# Fitting a nanobody to a fungal protein's strands and loops

The binder covers a surface made mostly of β-strands, where phenylalanine and leucine lie among small polar side chains and loops contribute an arginine and an aspartate. This surface belongs to the target, an NADH:ubiquinone oxidoreductase intermediate-associated protein 30 domain-containing protein from Sordariomycetes.

Target sequence: MYSTDLVFRLWDPALWIASDDTVRGGRSFSNLTIAPDTATFSGFLDKDSLGGAGFASQRTKGSLDWDLAEWDGLLLSVALSDGKLYTLTVKDVLPENDTDSSLLYERNFTLPAGAGEGVKLSWSGFVPTLRGRTQPDAKPLDTSSIKRLSIMMRSYFGEQEGLFNLTLNSIGAFRSPGTGYA

Starting binder, a 123-residue nanobody: QVQLVESGGGLVQAGGSLRLSCAASESISSFSIMGWFRQAPGPEREFVATIMLDDGRTYYRNSVKGRFTISRDNAKNTVYLQMNNMKPEDTAVYYCAAVPRIPTSSTTVAIYWGQGTQVTVSS

Predicted complex (target, then binder):
Amino acid sequence: MYSTDLVFRLWDPALWIASDDTVRGGRSFSNLTIAPDTATFSGFLDKDSLGGAGFASQRTKGSLDWDLAEWDGLLLSVALSDGKLYTLTVKDVLPENDTDSSLLYERNFTLPAGAGEGVKLSWSGFVPTLRGRTQPDAKPLDTSSIKRLSIMMRSYFGEQEGLFNLTLNSIGAFRSPGTGYA
Amino acid sequence: QVQLVESGGGLVQAGGSLRLSCAASESISSFSIMGWFRQAPGPEREFVATIMLDDGRTYYRNSVKGRFTISRDNAKNTVYLQMNNMKPEDTAVYYCAAVPRIPTSSTTVAIYWGQGTQVTVSS
């Protein structure tokens, strides 16, 4: 099968900022360690903080202004997984104040521990949420206007905690070649 | 091939103290985070303490805060867990863990774990 893939230029430390639960009084933390051809999302998730609602995340700064309307979803190339559950999130509208909660679209993924593989995350698998709650009546994600990308590790009410380590080769977009569509 | 070897476990009376050691087979400067976890009978390892090796920040499970102290000795490539005022609920196998700072292309292990050391606190 042949597919057209797009790889974003994201491995620049200046493009990322931690958005950990310390802003809500938690004790979780994350790092995104950038190397020439990889990024390592690692840190510590404290499930005891915030009544089991702990999280650690890294998000892009500013606004991405990506138009991905011709693409079927995001493509993660994973170099190394610890086997834990991760969440990729996107926003198509940014809040006026970065500390405000706003609608986001999230997609969970996991891989077996060890050497990773490519992970296709179709747009249809992203779930709209606000303040951790599913928003079934939310507008569809506007894939022509992706403004923010984040990767998150969270406790899921104490279902996971502790050290985490996920190494990515790249983040990109995919579309399947096929008769009559993109 | 990173190896982590725990030592210092054993039997202690309630209220007593133990010091666990985790010796690494290479410089601990090659890790970004090290920590201690424990597993009582049951399927889950629980967090006990971590130390950030870049700046020395430490984090503790609430139930051990004030009783346990994580520390390091770079010259000996060793991380310690000093456990004071021990309680029967501290009984578990204690595991050392480490997160590599930069995984290599041949690395298939995201988090290194030791073999564990038994700690038993009698009432």

All structures and binding outcomes here are computed, and none is measured. Numbering is sequential along each chain, not by an antibody scheme, and residues are the binder's unless marked as the target's. Each variant is built on and compared with the incumbent, the best design so far.

## Across the CDR loops

What does A110M do in CDR3, where alanine rests against target L80, D82 and N165 and makes a backbone hydrogen bond to that asparagine?

Result: The variant is expected to be a much weaker binder. It cannot be placed reliably on the target, so contacts offer no explanation.

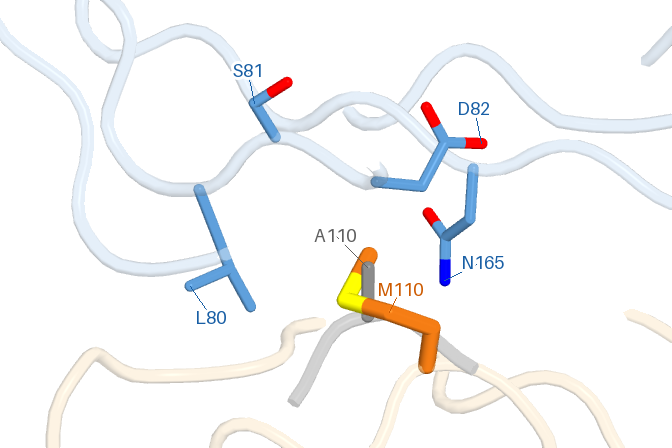
A110M beside target L80, S81, D82 and N165, with the old side chain gray, the new one orange and target residues blue. Throughout, dashed lines are the polar contacts of just the one model drawn; some don't hold up in repeat predictions, and the text doesn't count them.

What comes of pairing D55N in CDR2 with I102V in CDR3, when neither original residue touches the target consistently?

Result: The pair is predicted to be beneficial, and both edits enter the incumbent. V102 meets target A35, while N55 still has no stable partner. The nonpolar contact may help, but neither edit can be credited alone.

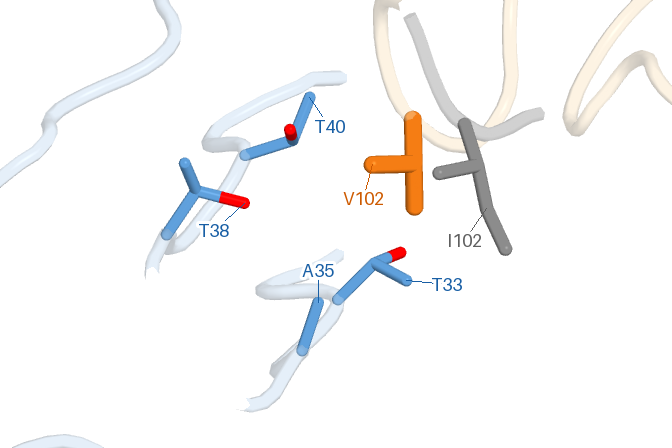
I102V with target T33, A35, T38 and T40.

How does S32H fare in CDR1, where serine only grazes target S42?

Result: The edit is computed to be strongly unfavorable. H32 lies against target N31, and V102 leaves target A35. The ring may be too bulky for this spot.

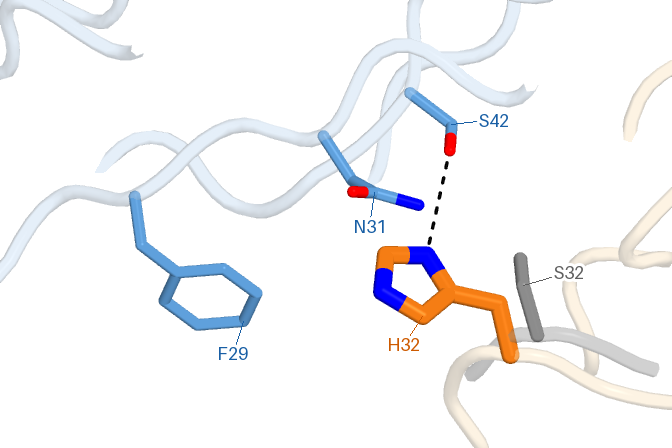
S32H with target F29, N31 and S42.

And S32K, which puts a long, positive side chain in place of that serine near target S42?

Result: A much weaker binder is expected. No dependable bound arrangement emerges, though both edits here are consistent with a need for a small residue.

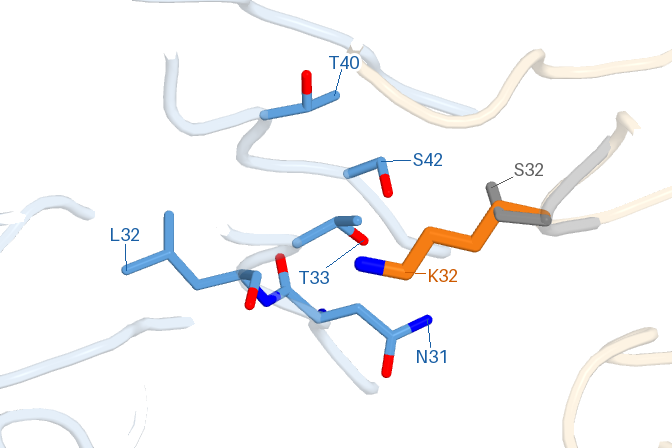
S32K overlaid on the earlier design's pose, with target N31, L32, T33, T40 and S42.

What happens when I111A shortens the CDR3 side chain that sits on target L163 and F164?

Result: This is predicted to be highly deleterious. A111 only brushes target L163, and neighboring A110 loses its packing against target L80 and N165. Despite new contacts in CDR1 and CDR2, CDR3 probably needs isoleucine's nonpolar bulk to stay seated.

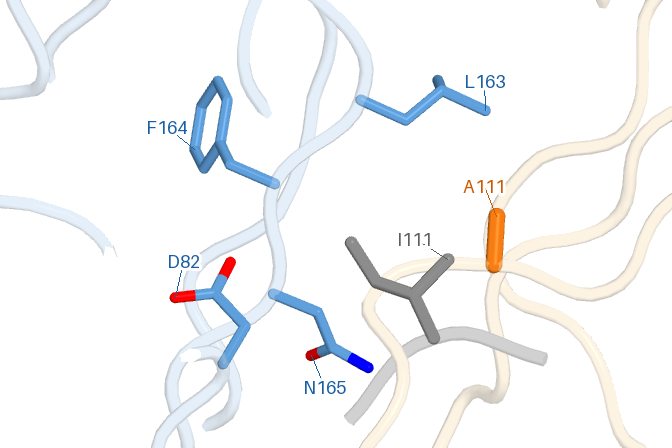
I111A with target D82, L163, F164 and N165.

## CDR2 and target F29

M52 leans on target F29, so what does the aromatic edit M52F do?

Result: It is computed to be unfavorable. F52 reaches target F29, S30 and N31, but among other shifts I33 loses target F29 and V99 loses target L163. The rigid ring seems to gain contacts at the expense of packing elsewhere.

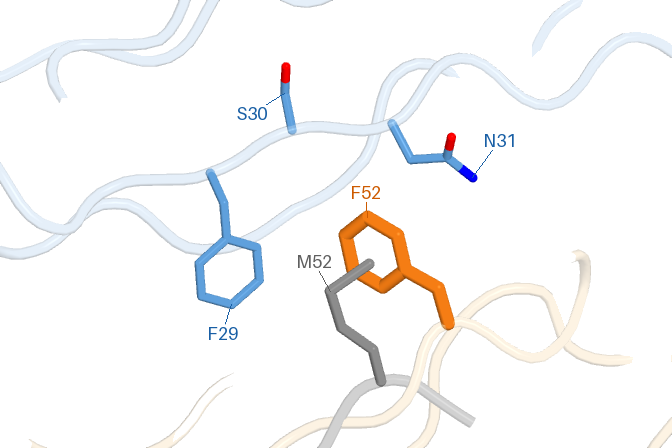
M52F with target F29, S30 and N31.

What follows from Y59R, which replaces a tyrosine lying against target F29?

Result: The variant is expected to be a weaker binder. R59 still touches target F29 and hydrogen-bonds to the backbone of target R27. That bond may not repay losing an aromatic ring and bringing positive charges together.

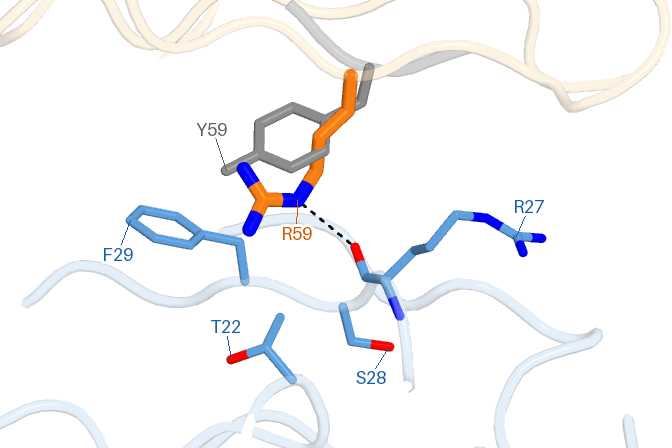
Y59R with target T22, R27, S28 and F29.

What if M52N exchanges the methionine on target F29 for a short amide?

Result: The edit is predicted to be beneficial and is carried forward. N52 keeps target F29 and hydrogen-bonds to target N31. S32 now hydrogen-bonds to target S42, I33 settles against that same residue, and T50 meets target F44. A compact polar group probably suits this partly polar strand and lets CDR1 sit closer.

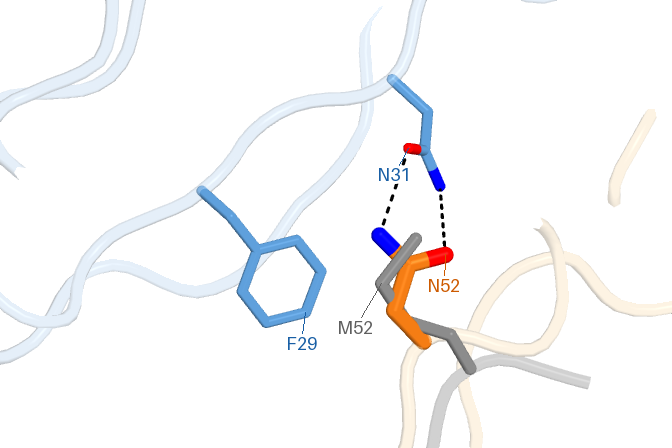
M52N with target F29 and N31.

## Around target F29, S42 and L163

How do S32I and I111F fare together, given that S32 hydrogen-bonds to target S42 and I111 rests on target L163?

Result: The combination is computed to be very unfavorable. I32 touches target N31 and cannot make serine's bond. F111 spreads over target D82, L163, F164 and N165, while A110 loses target L80. Either larger side chain could be responsible.

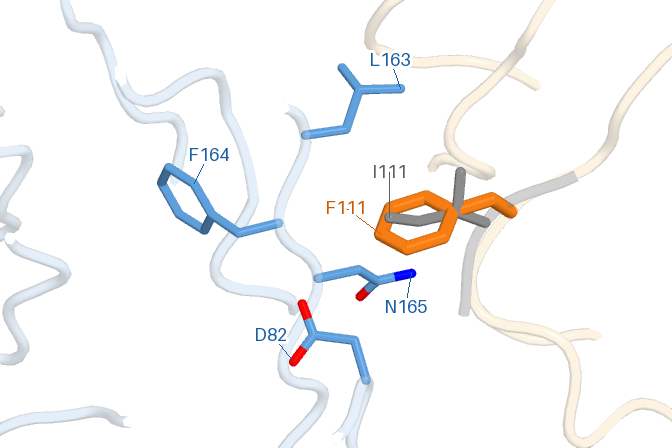
I111F with target D82, L163, F164 and N165.

What is the effect of N52K, where asparagine touches target F29 and hydrogen-bonds to target N31?

Result: A weaker binder is expected. K52 retains only target F29. The hydrogen bonds from D54 to target N31 and from S32 to target S42 also disappear, suggesting that the short amide supports a wider polar network.

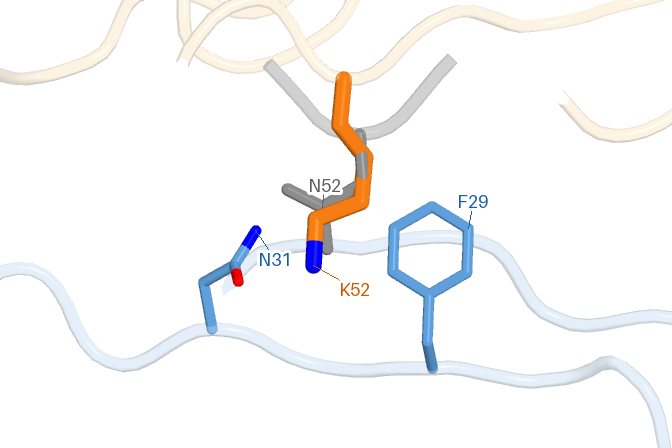
N52K with target F29 and N31.

How does Y59R behave with N52 in place, now that tyrosine contacts target R27 and F29?

Result: Here it is predicted to be strongly deleterious. R59 touches target R27, F29 and F44 and again hydrogen-bonds to the target R27 backbone. Extra contacts apparently do not make a cation a good substitute for the ring.

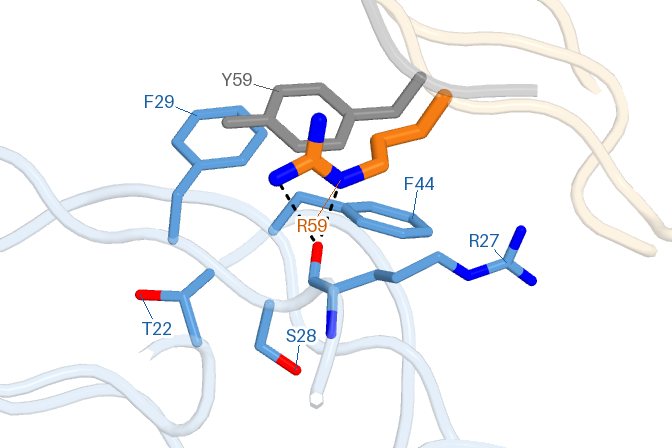
Y59R with target T22, R27, S28, F29 and F44.

## CDR3 near target L80 and N165

What does A110Y do where alanine nestles against target L80, D82 and N165?

Result: The edit is predicted to be neutral, and the incumbent stays. Y110 keeps those partners and the backbone bond to target N165. S32 gains a backbone bond to target N31, while I33 loses target L163 and V102 loses target A35. Since tyrosine fits, size alone seems not to explain the methionine outcome.

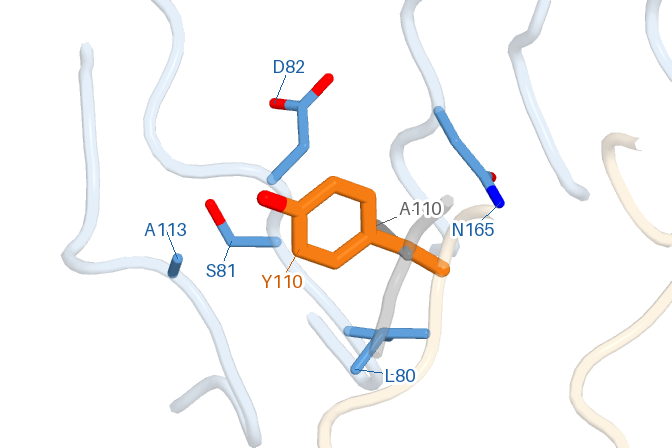
A110Y with target L80, S81, D82, A113 and N165.

What about I111N, which makes the residue on target L163 polar at a similar size?

Result: The variant is expected to be a far weaker binder. N111 merely skims target L163 and N165, and A110 again loses target L80. As with alanine, the likely cost is lost hydrophobic packing on the target's leucine.

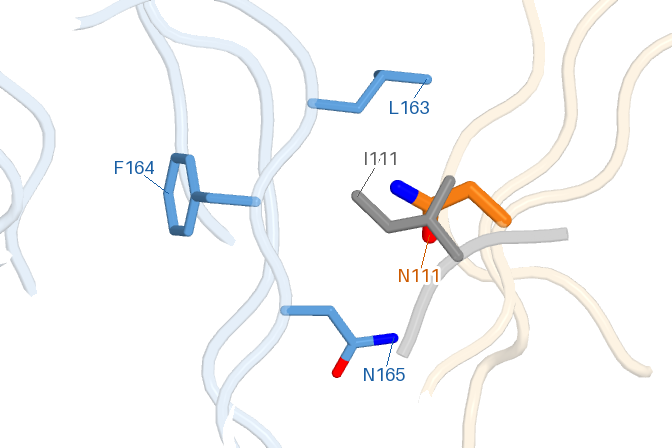
I111N with target L163, F164 and N165.

How does A110P fare, given alanine's contacts with target L80, D82 and N165 and its backbone bond to the last?

Result: Proline is computed to be favorable and joins the incumbent. It preserves all those interactions, although V102 loses target A35. The contacts do not explain the gain; proline may hold the loop in a suitable shape.

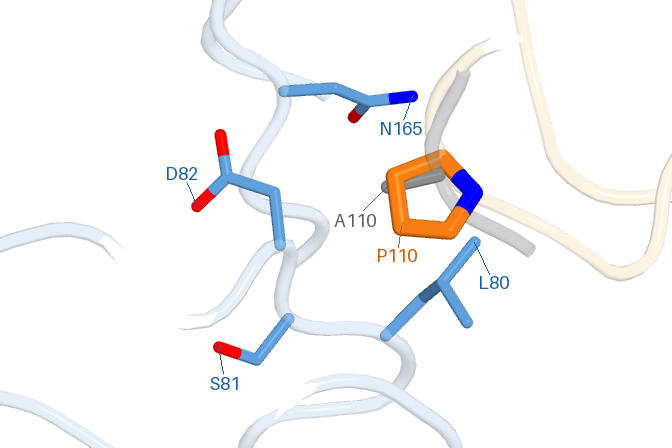
A110P with target L80, S81, D82 and N165.

What happens when V109E places a negative charge where valine lightly touches target L80?

Result: The change is predicted to be neutral and is not kept. E109 makes the same glancing contact, and T50 gains target F29. This side chain probably lies too near the rim to matter much.

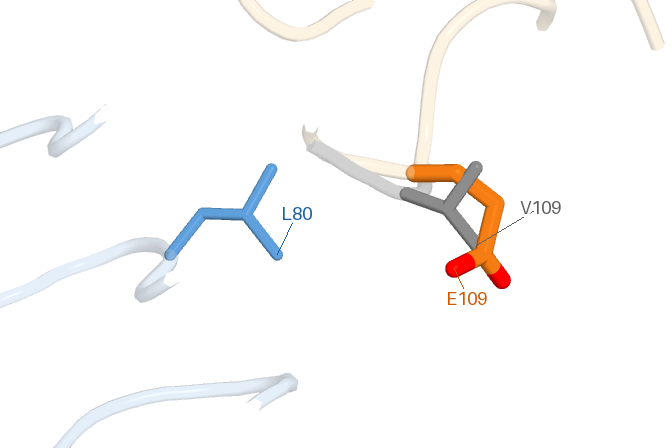
V109E with target L80.

What do P100Q and P110Y do together, when P100 grazes target T40 and N165, and P110 sits on target L80, D82 and N165?

Result: The pair is computed to be highly unfavorable, with no trustworthy placement on the target. Removing both prolines may loosen CDR3, but each edit's share is unknown.

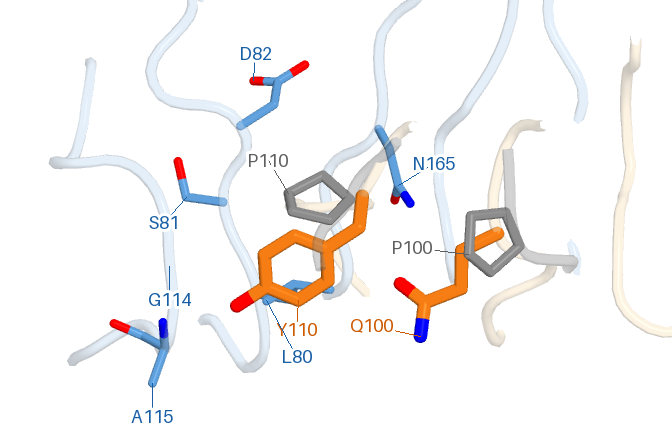
P110Y and P100Q overlaid on the earlier design's pose, with target L80, S81, D82, G114, A115 and N165.

## Polar contacts at target N31 and T40

What does D54S do in CDR2, where aspartate both lies against target N31 and hydrogen-bonds to it?

Result: It is predicted to be deleterious. S54 keeps a hydrogen bond but not the packing, and P103 loses target L80. Serine may be too short to engage target N31 as fully.

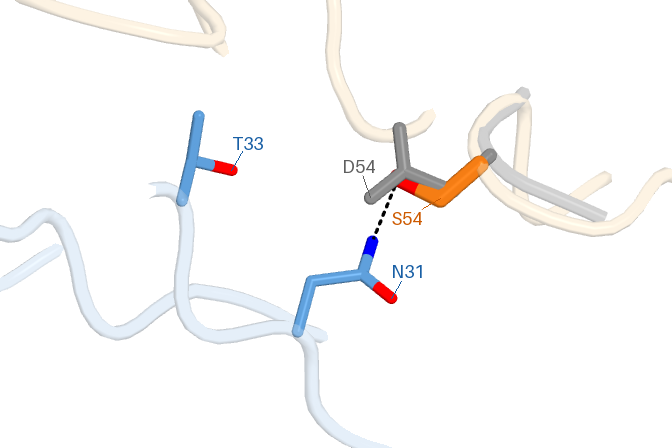
D54S with target N31 and T33.

How do R101A and V109E fare, where R101 makes a backbone hydrogen bond to target T40 and V109 brushes target L80?

Result: The variant is expected to be a weaker binder. Both contacts persist, and framework E44 gains a salt bridge to target K47. Because V109E alone is predicted to be neutral, R101A is the likelier cause, for reasons the contacts do not reveal.

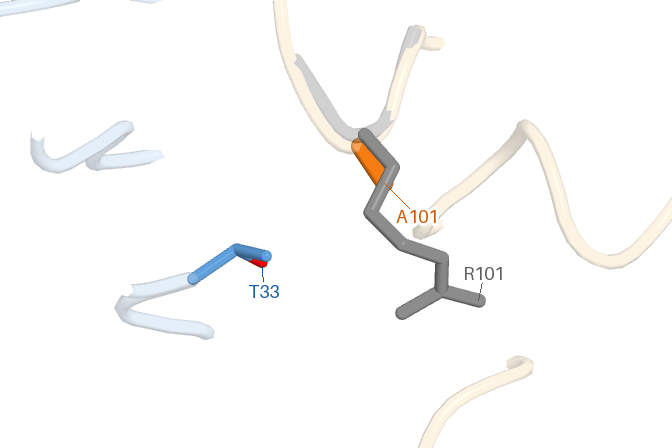
R101A with target T33.

## The whole interface

The best design carries M52N, D55N, I102V and A110P. It is expected to be a much stronger binder than the start, and its interface is predicted with confidence.

Final sequence: QVQLVESGGGLVQAGGSLRLSCAASESISSFSIMGWFRQAPGPEREFVATINLDNGRTYYRNSVKGRFTISRDNAKNTVYLQMNNMKPEDTAVYYCAAVPRVPTSSTTVPIYWGQGTQVTVSS

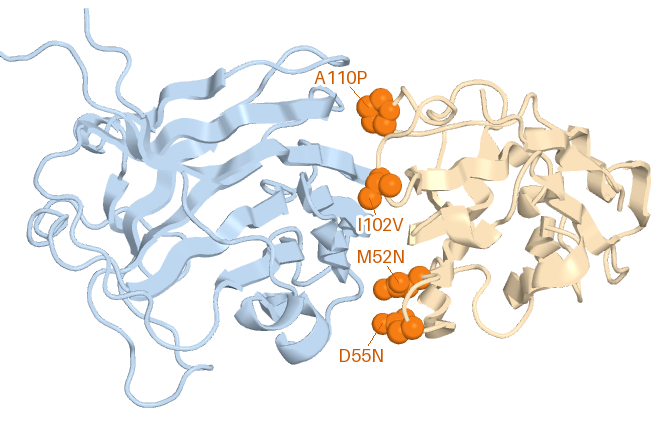
The final complex, with the target pale blue, the binder pale orange and side chains that differ from the start as orange spheres.

The predictions favor a binder that covers the target's hydrophobic residues and pairs with the polar ones between them. I33 and aromatic Y59 cover target F29, while F37, F47 and T50 meet target F44, and V99 and I111 cover target L163. Of these, only 59 and 111 are varied, and they do best as tyrosine and isoleucine.

Compact polar side chains are favored at 32, 52 and 54: serine facing target S42, and asparagine and aspartate facing target N31. In CDR3, the predictions prefer proline at 110, beside target L80 and N165, and probably arginine at 101, while 109 tolerates glutamate.

They disfavor bulk at 32, phenylalanine or lysine at 52, serine at 54, arginine at 59, methionine at 110, and a small or polar residue at 111. Added contacts alone are a poor guide to predicted binding, especially when they displace packing elsewhere.